# A nanobody against a Halobacteriales DUF35 protein

An aspartate, exposed to its neighbours' negative charge in a very acidic sequence, sat in a loop just past an early helix of the target, a DUF35 domain-containing protein from Halobacteriales. Nanobody variants were ranked against this protein, with a script choosing the mutations and making each mutant from the best design so far. All structures and binding effects here came from computation, not from measurement.

Target sequence: MSLTHDDWTTALENGDLLGVRCSDCGATYGTPFAVCNDCGGRDLETTELPEEGEIYTETTVQVPPTGFEGPYQVGTVQLDGARVTARLEGDVEIGDRVVFDGAIDESGDIAPVFRAE

Starting nanobody: EVQLLESGGGEVQPGGSLRLSCAASGFTISTVNMSWYRQAPGKQREWVSVIGTNGNTYYAESVKGRFTISRDNAKNTLYLQMSSLRAEDTAVYYCTSKLRISEGRLSFRRYWGQGTLVTVKP

Mutated positions always belong to the binder, which is numbered sequentially and not by an antibody scheme.

## The binder's CDR loops

N to L at position 33 looked like a step backward in the prediction. It replaced a CDR1 amide with a hydrocarbon of similar size. Neither the start nor this mutant could be placed reliably on the target, so no contacts explained the result.

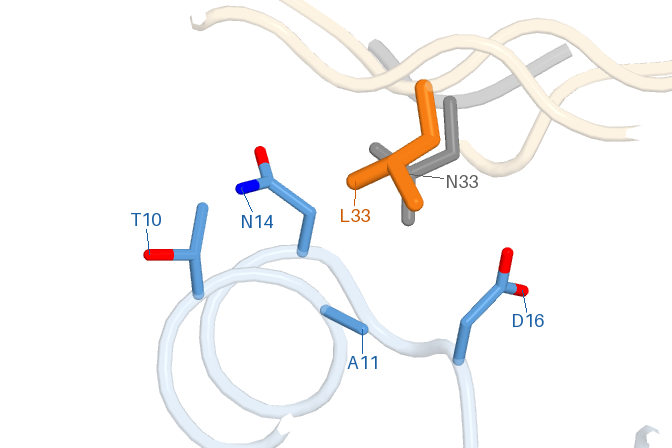
N to L at position 33, with the old side chain gray, the new one orange and target residues T10, A11, N14 and D16 blue. Throughout, dashed lines are the polar contacts of just the one model drawn; only those that persist from model to model count as bonds in the text.

The mutant combining V to R at position 50, R to W at 105, F to H at 108 and R to K at 110 performed worse than the start in the model. It added a charge to CDR2 and removed one from CDR3, and its placement stayed uncertain.

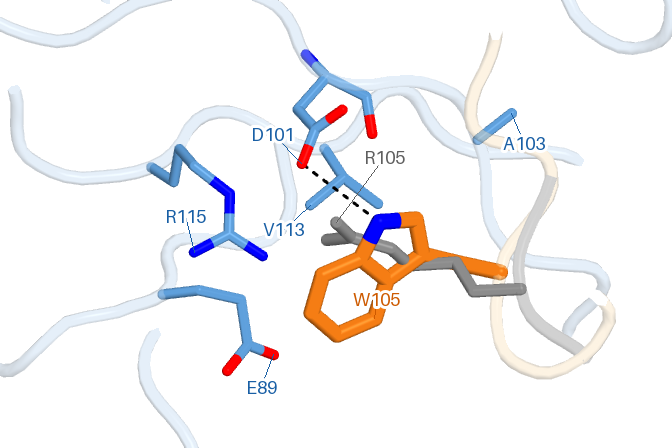
R to W at position 105, with target E89, D101, V113 and R115.

L to G at position 106 showed reduced predicted binding. Glycine removed a side chain and may have loosened CDR3, but there was no dependable structure to check this against.

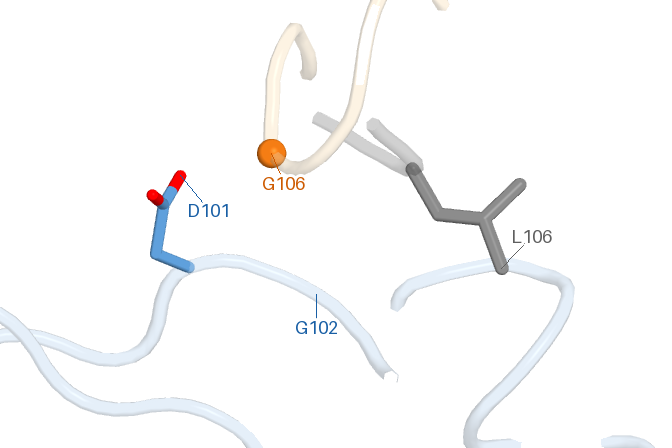
L to G at position 106 near target D101 and G102, with the old binder laid onto the new pose.

For T to R at position 53, K to R at 98, R to Y at 105 and L to R at 106, the computed verdict was, in a word, worse. Extra positive charge across CDR2 and CDR3 did not settle the binder on this acidic target.

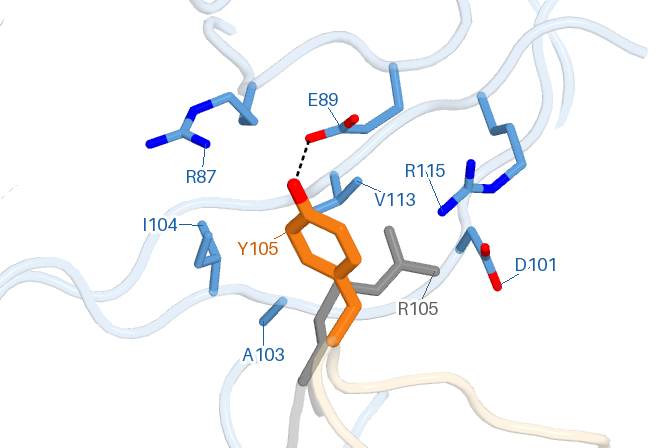
R to Y at position 105, with target E89, D101, I104, V113 and R115.

With the single mutation R to Y at position 105, which came just before that combination, the binder was also expected to bind less tightly than the start. CDR3 exchanged a charge for an aromatic ring, again without a clear binding mode.

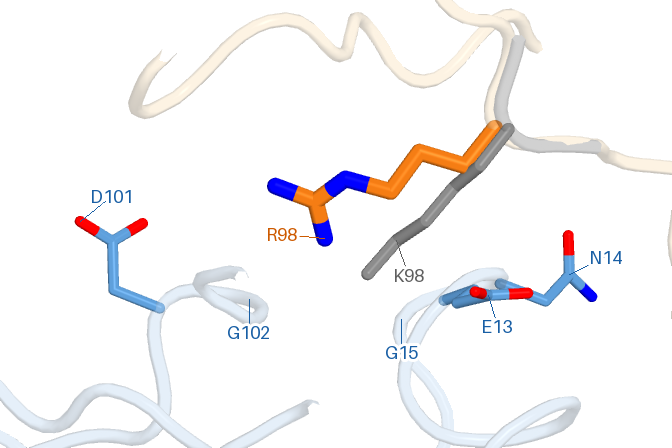
K to R at position 98 near target E13, N14, G15 and D101, with the old binder laid onto the new pose.

N to R at position 33 was tried, and modelled binding dropped. A long cation served this CDR1 position no better than asparagine had, and the complex remained unresolved.

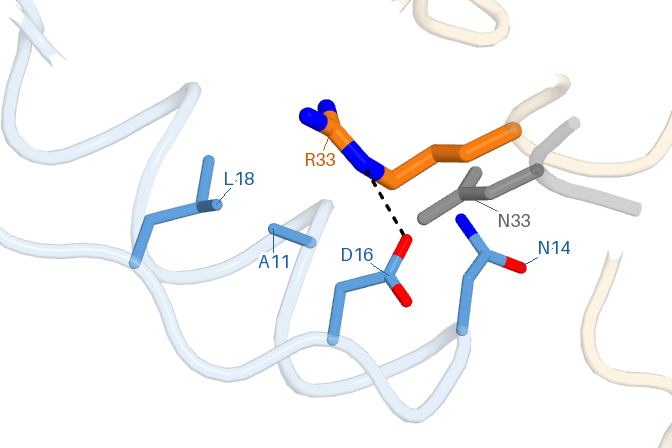
N to R at position 33, with target A11, N14, D16 and L18.

F to Q at position 108 looked like a predicted setback. A flexible amide replaced a CDR3 ring, with no trustworthy contacts to show why that mattered.

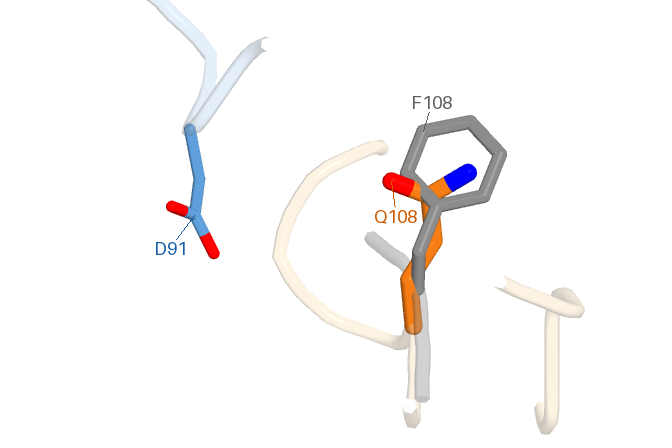
F to Q at position 108 near target D91, with the old binder laid onto the new pose.

The mutant with T to I at position 53, L to Y at 106, F to M at 108 and R to K at 110 performed below the start in the calculation. It reshaped CDR2 and CDR3 at the same net charge and found no definite seat.

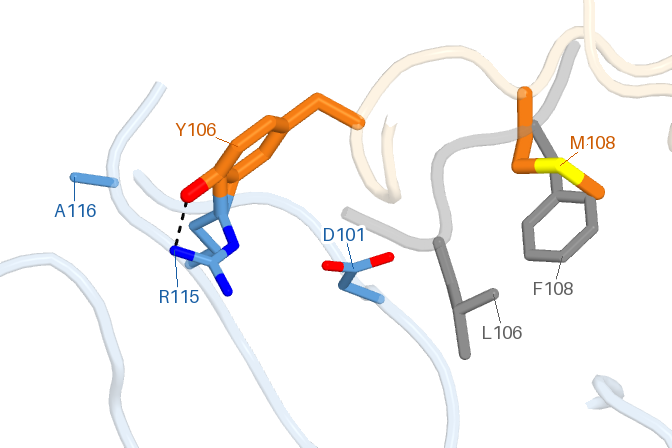
L to Y at position 106 and F to M at 108 near target D101, R115 and A116, with the old binder laid onto the new pose.

L to H at position 106 showed weaker computed binding. Like glycine, the polar ring ranked below leucine, though the geometry was too uncertain to give a reason.

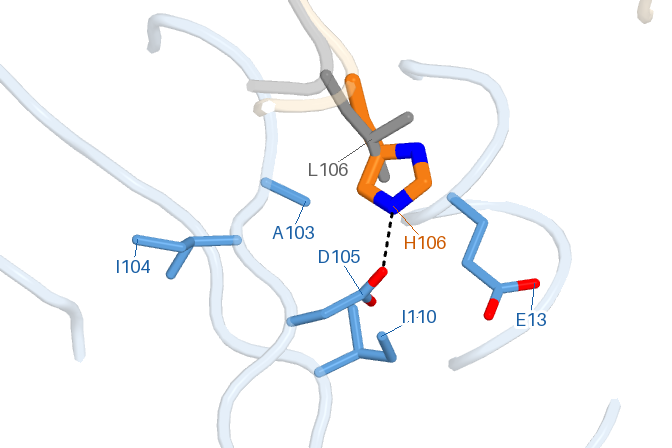
L to H at position 106, with target E13, A103, I104 and I110.

N to Q at position 33, S to D at 35, F to L at 108 and R to A at 110 drew a one-word prediction: worse. The binder became more negative, plausibly a poor match for an acidic partner, but its position was again unclear.

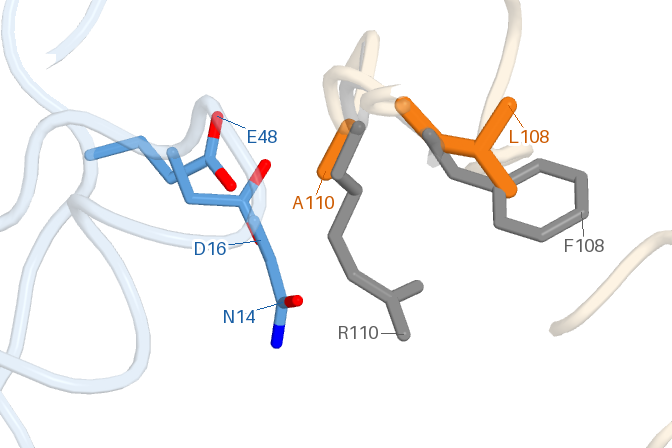
F to L at position 108 and R to A at 110 near target N14, D16 and E48, with the old binder laid onto the new pose.

With F to I at position 108, the binder was expected to hold less tightly. The side chain stayed hydrophobic but lost its ring, and no reliable complex emerged. The start remained the best design so far.

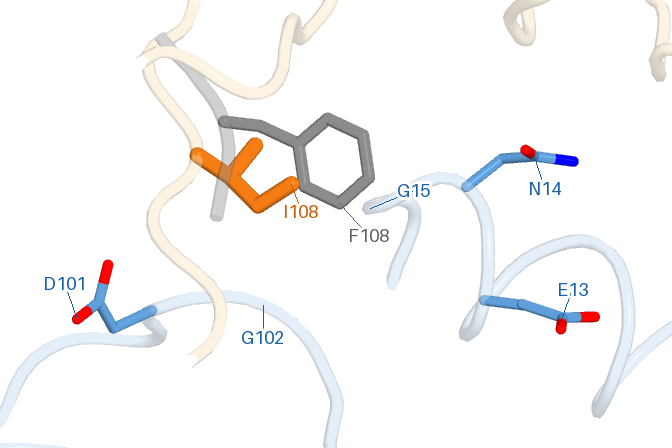
F to I at position 108, with target E13, N14, G15 and G102.

## CDR2 and the target's N-terminal end

Y to F at position 58 was tried, and modelled binding rose. The binder now had a well-defined placement, with this CDR2 ring against target M1, L3, D7 and T46. Losing the hydroxyl may have suited that partly nonpolar patch, although tyrosine's contacts were unknown. The mutation was carried forward.

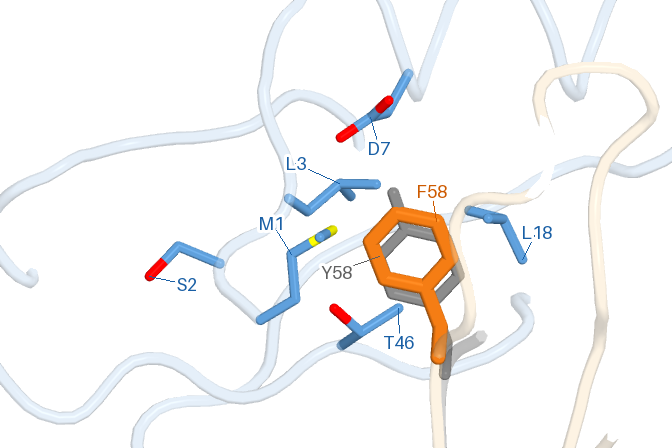
Y to F at position 58, with target M1, L3, D7 and T46.

## CDR3 and the target's carboxylates

R to Y at position 105, now on the F58 background, looked like a step backward in the prediction. Arginine had formed salt bridges with target E89 and D101 and lain against I104 and V113. Tyrosine kept the V113 contact and hydrogen-bonded to target R115, while binder F108 picked up target E13. These gains apparently did not repay the lost charge pairing, and arginine stayed.

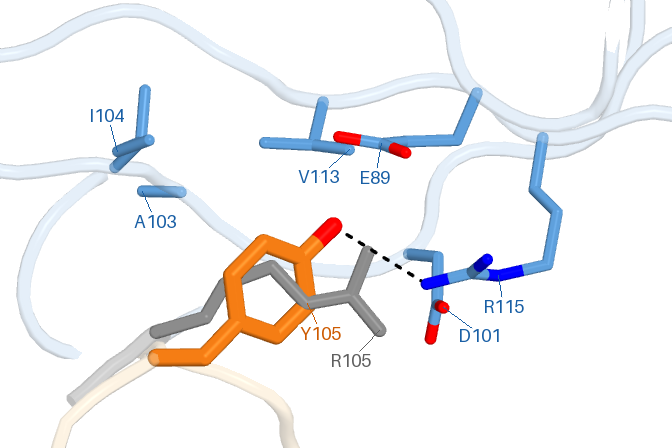
R to Y at position 105, with target E89, D101, V113 and R115.

The mutant with Y to T at position 59, S to K at 107, F to Q at 108 and R to K at 110 performed far worse in the model than the best design so far. Binder Y59 and S107 had only grazed target T46 and D101, respectively. Binder F108 had rested on target N14 and G15, and R110 had formed salt bridges with target D16, E48 and E51. The mutant could no longer be placed with confidence. Losing the ring and the broad guanidinium group seemed the likelier cause, but neither was isolated here.

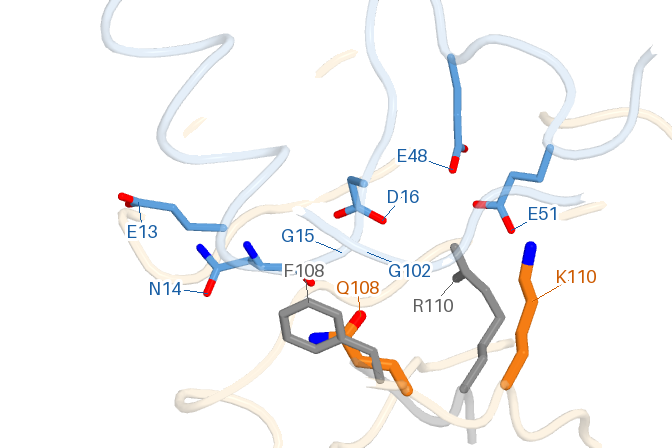
F to Q at position 108 and R to K at 110, with target N14, G15, D16, E48 and E51.

## The target's helix and nearby loop and strands

V to Y at position 50 showed greatly improved predicted binding. This CDR2 valine had scarcely reached target D16 and L18, whereas tyrosine lay against both and against A11 in the helix. Binder S35 and W47 also gained hydrogen bonds to target E48, and binder Y37 packed against it. The larger side chain probably filled a gap and helped seat its neighbours. It was carried forward alongside F58.

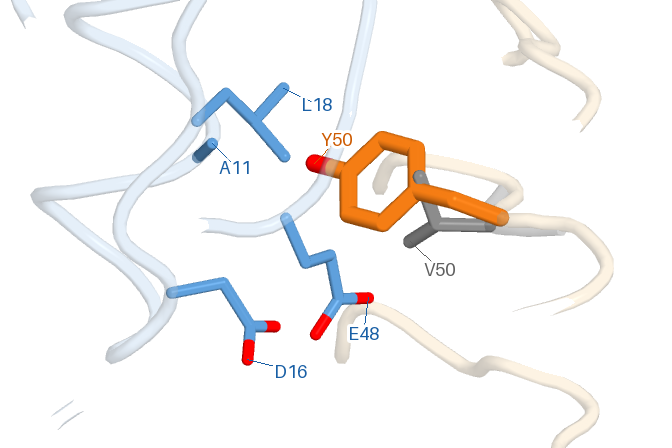
V to Y at position 50, with target A11, D16, L18 and E48.

For F to L at position 108, the computed verdict was, in short, far worse. The ring had covered target N14 and G15 at the end of the helix, which leucine only brushed. Binder R105 also lost its contact with target I104, and binder L106 lost both its packing and its backbone hydrogen bond with target A103. This suggested that phenylalanine braced the surrounding stretch of CDR3, and it was retained.

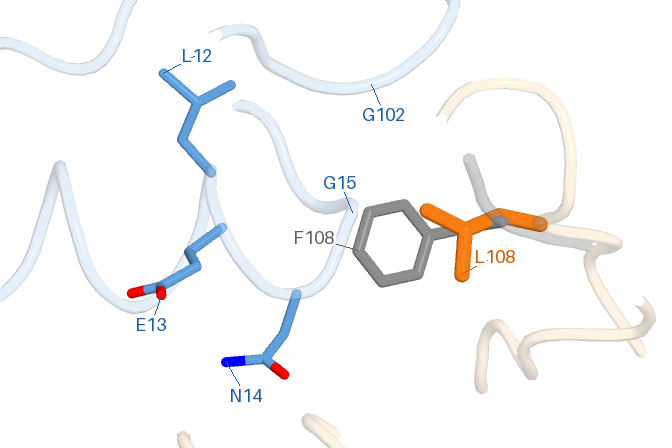
F to L at position 108, with target E13, N14, G15 and G102.

With S to D at position 35, N to Q at 54, F to I at 58 and R to L at 110, the binder was expected to bind far less tightly. Position 35 exchanged a hydrogen bond to target E48 for a negative charge close to D16 and E48. Position 54 lost its hydrogen bond to target D7 and its packing on T10. Isoleucine at 58 kept target L18 and T46 and added T47 but gave up L3 and D7, while leucine at 110 lost the salt bridges to target D16, E48 and E51. Binder N33, Y37 and W47 lost contacts too. Poorer charge matching probably contributed, though no single mutation could be blamed, and none was kept.

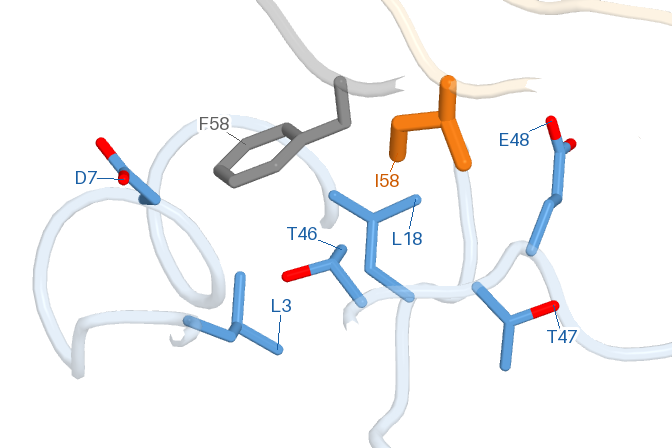
F to I at position 58, with target L3, D7, L18, T46 and T47.

Y to V at position 50, G to L at 52, S to R at 107 and R to E at 109 were tried together, and modelled binding rose. Valine again only skimmed target D16 and L18. The hydrogen bonds from binder S35 and W47 to target E48 disappeared, as did one from binder T53 to target N14. However, leucine at 52 settled on target D7, T10 and A11, where glycine had made no lasting contact. Arginine at 107, replacing an unengaged serine, formed a salt bridge with target D101, albeit near the like charge of target R115. Position 109 made no steady contact in either form.

The new helix packing and salt bridge may have outweighed the losses, but their shares could not be separated, and the result did not show that valine itself beat tyrosine. All four mutations were carried forward.

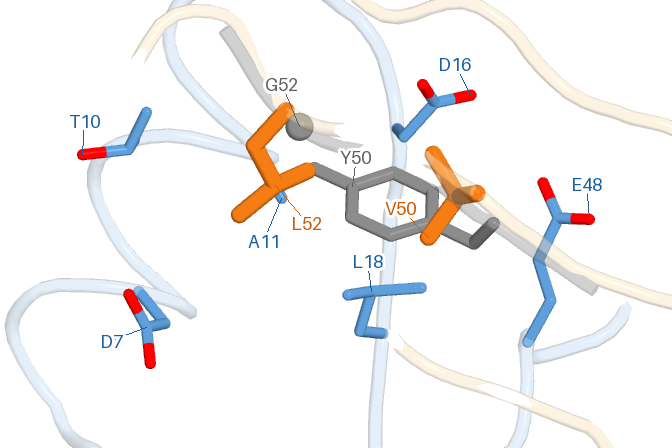
Y to V at position 50 and G to L at 52, with target D7, T10, A11, D16 and L18.

L to F at position 106 looked like a wash in the prediction. Both residues lay against target E13 and A103 and made the same backbone hydrogen bond with A103. Binder N33 gained packing on target D16 and binder F108 on target E13, while binder R105 lost packing on target D101. The ring seemed to add little, and leucine stayed.

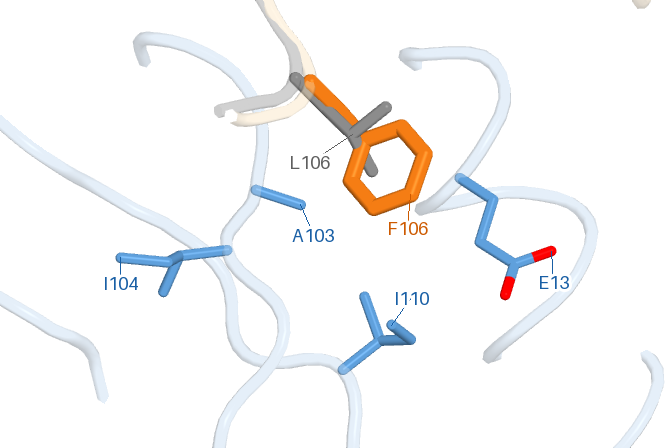
L to F at position 106, with target E13, A103, I104 and I110.

## The whole interface

The best design overall ranked far above the start and had a confidently predicted interface. It differed by Y to F at position 58, G to L at 52, S to R at 107 and R to E at 109.

Final nanobody: EVQLLESGGGEVQPGGSLRLSCAASGFTISTVNMSWYRQAPGKQREWVSVILTNGNTFYAESVKGRFTISRDNAKNTLYLQMSSLRAEDTAVYYCTSKLRISEGRLRFERYWGQGTLVTVKP

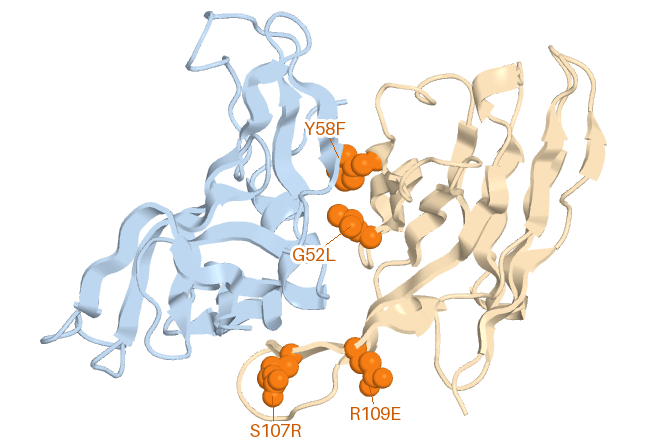
The final complex, with the target pale blue, the binder pale orange and the side chains that differ from the start as orange spheres.

The predictions favored hydrophobic CDR2 side chains against the target's N-terminal region: phenylalanine at 58, plus either tyrosine at 50 or, within a combined change, leucine at 52. Around these, binder N33 hydrogen-bonded to target A11 and D16, and binder N54 and N56 to target D7. The binder's framework residues Y37, W47, E61 and K64 covered the target strand from E45 to E48.

In CDR3, the predictions favored positive charges facing target carboxylates: R105 with E89 and D101, R107 with D101, K98 with E51, and R110 with D16, E48 and E51. They also favored phenylalanine at 108 over target N14 and G15, and accepted leucine or phenylalanine at 106. The changes to avoid were losing the ring at 108 or the arginine at 105 and, judging only from combined mutants, replacing R110 or putting an acid at 35 beside target D16 and E48.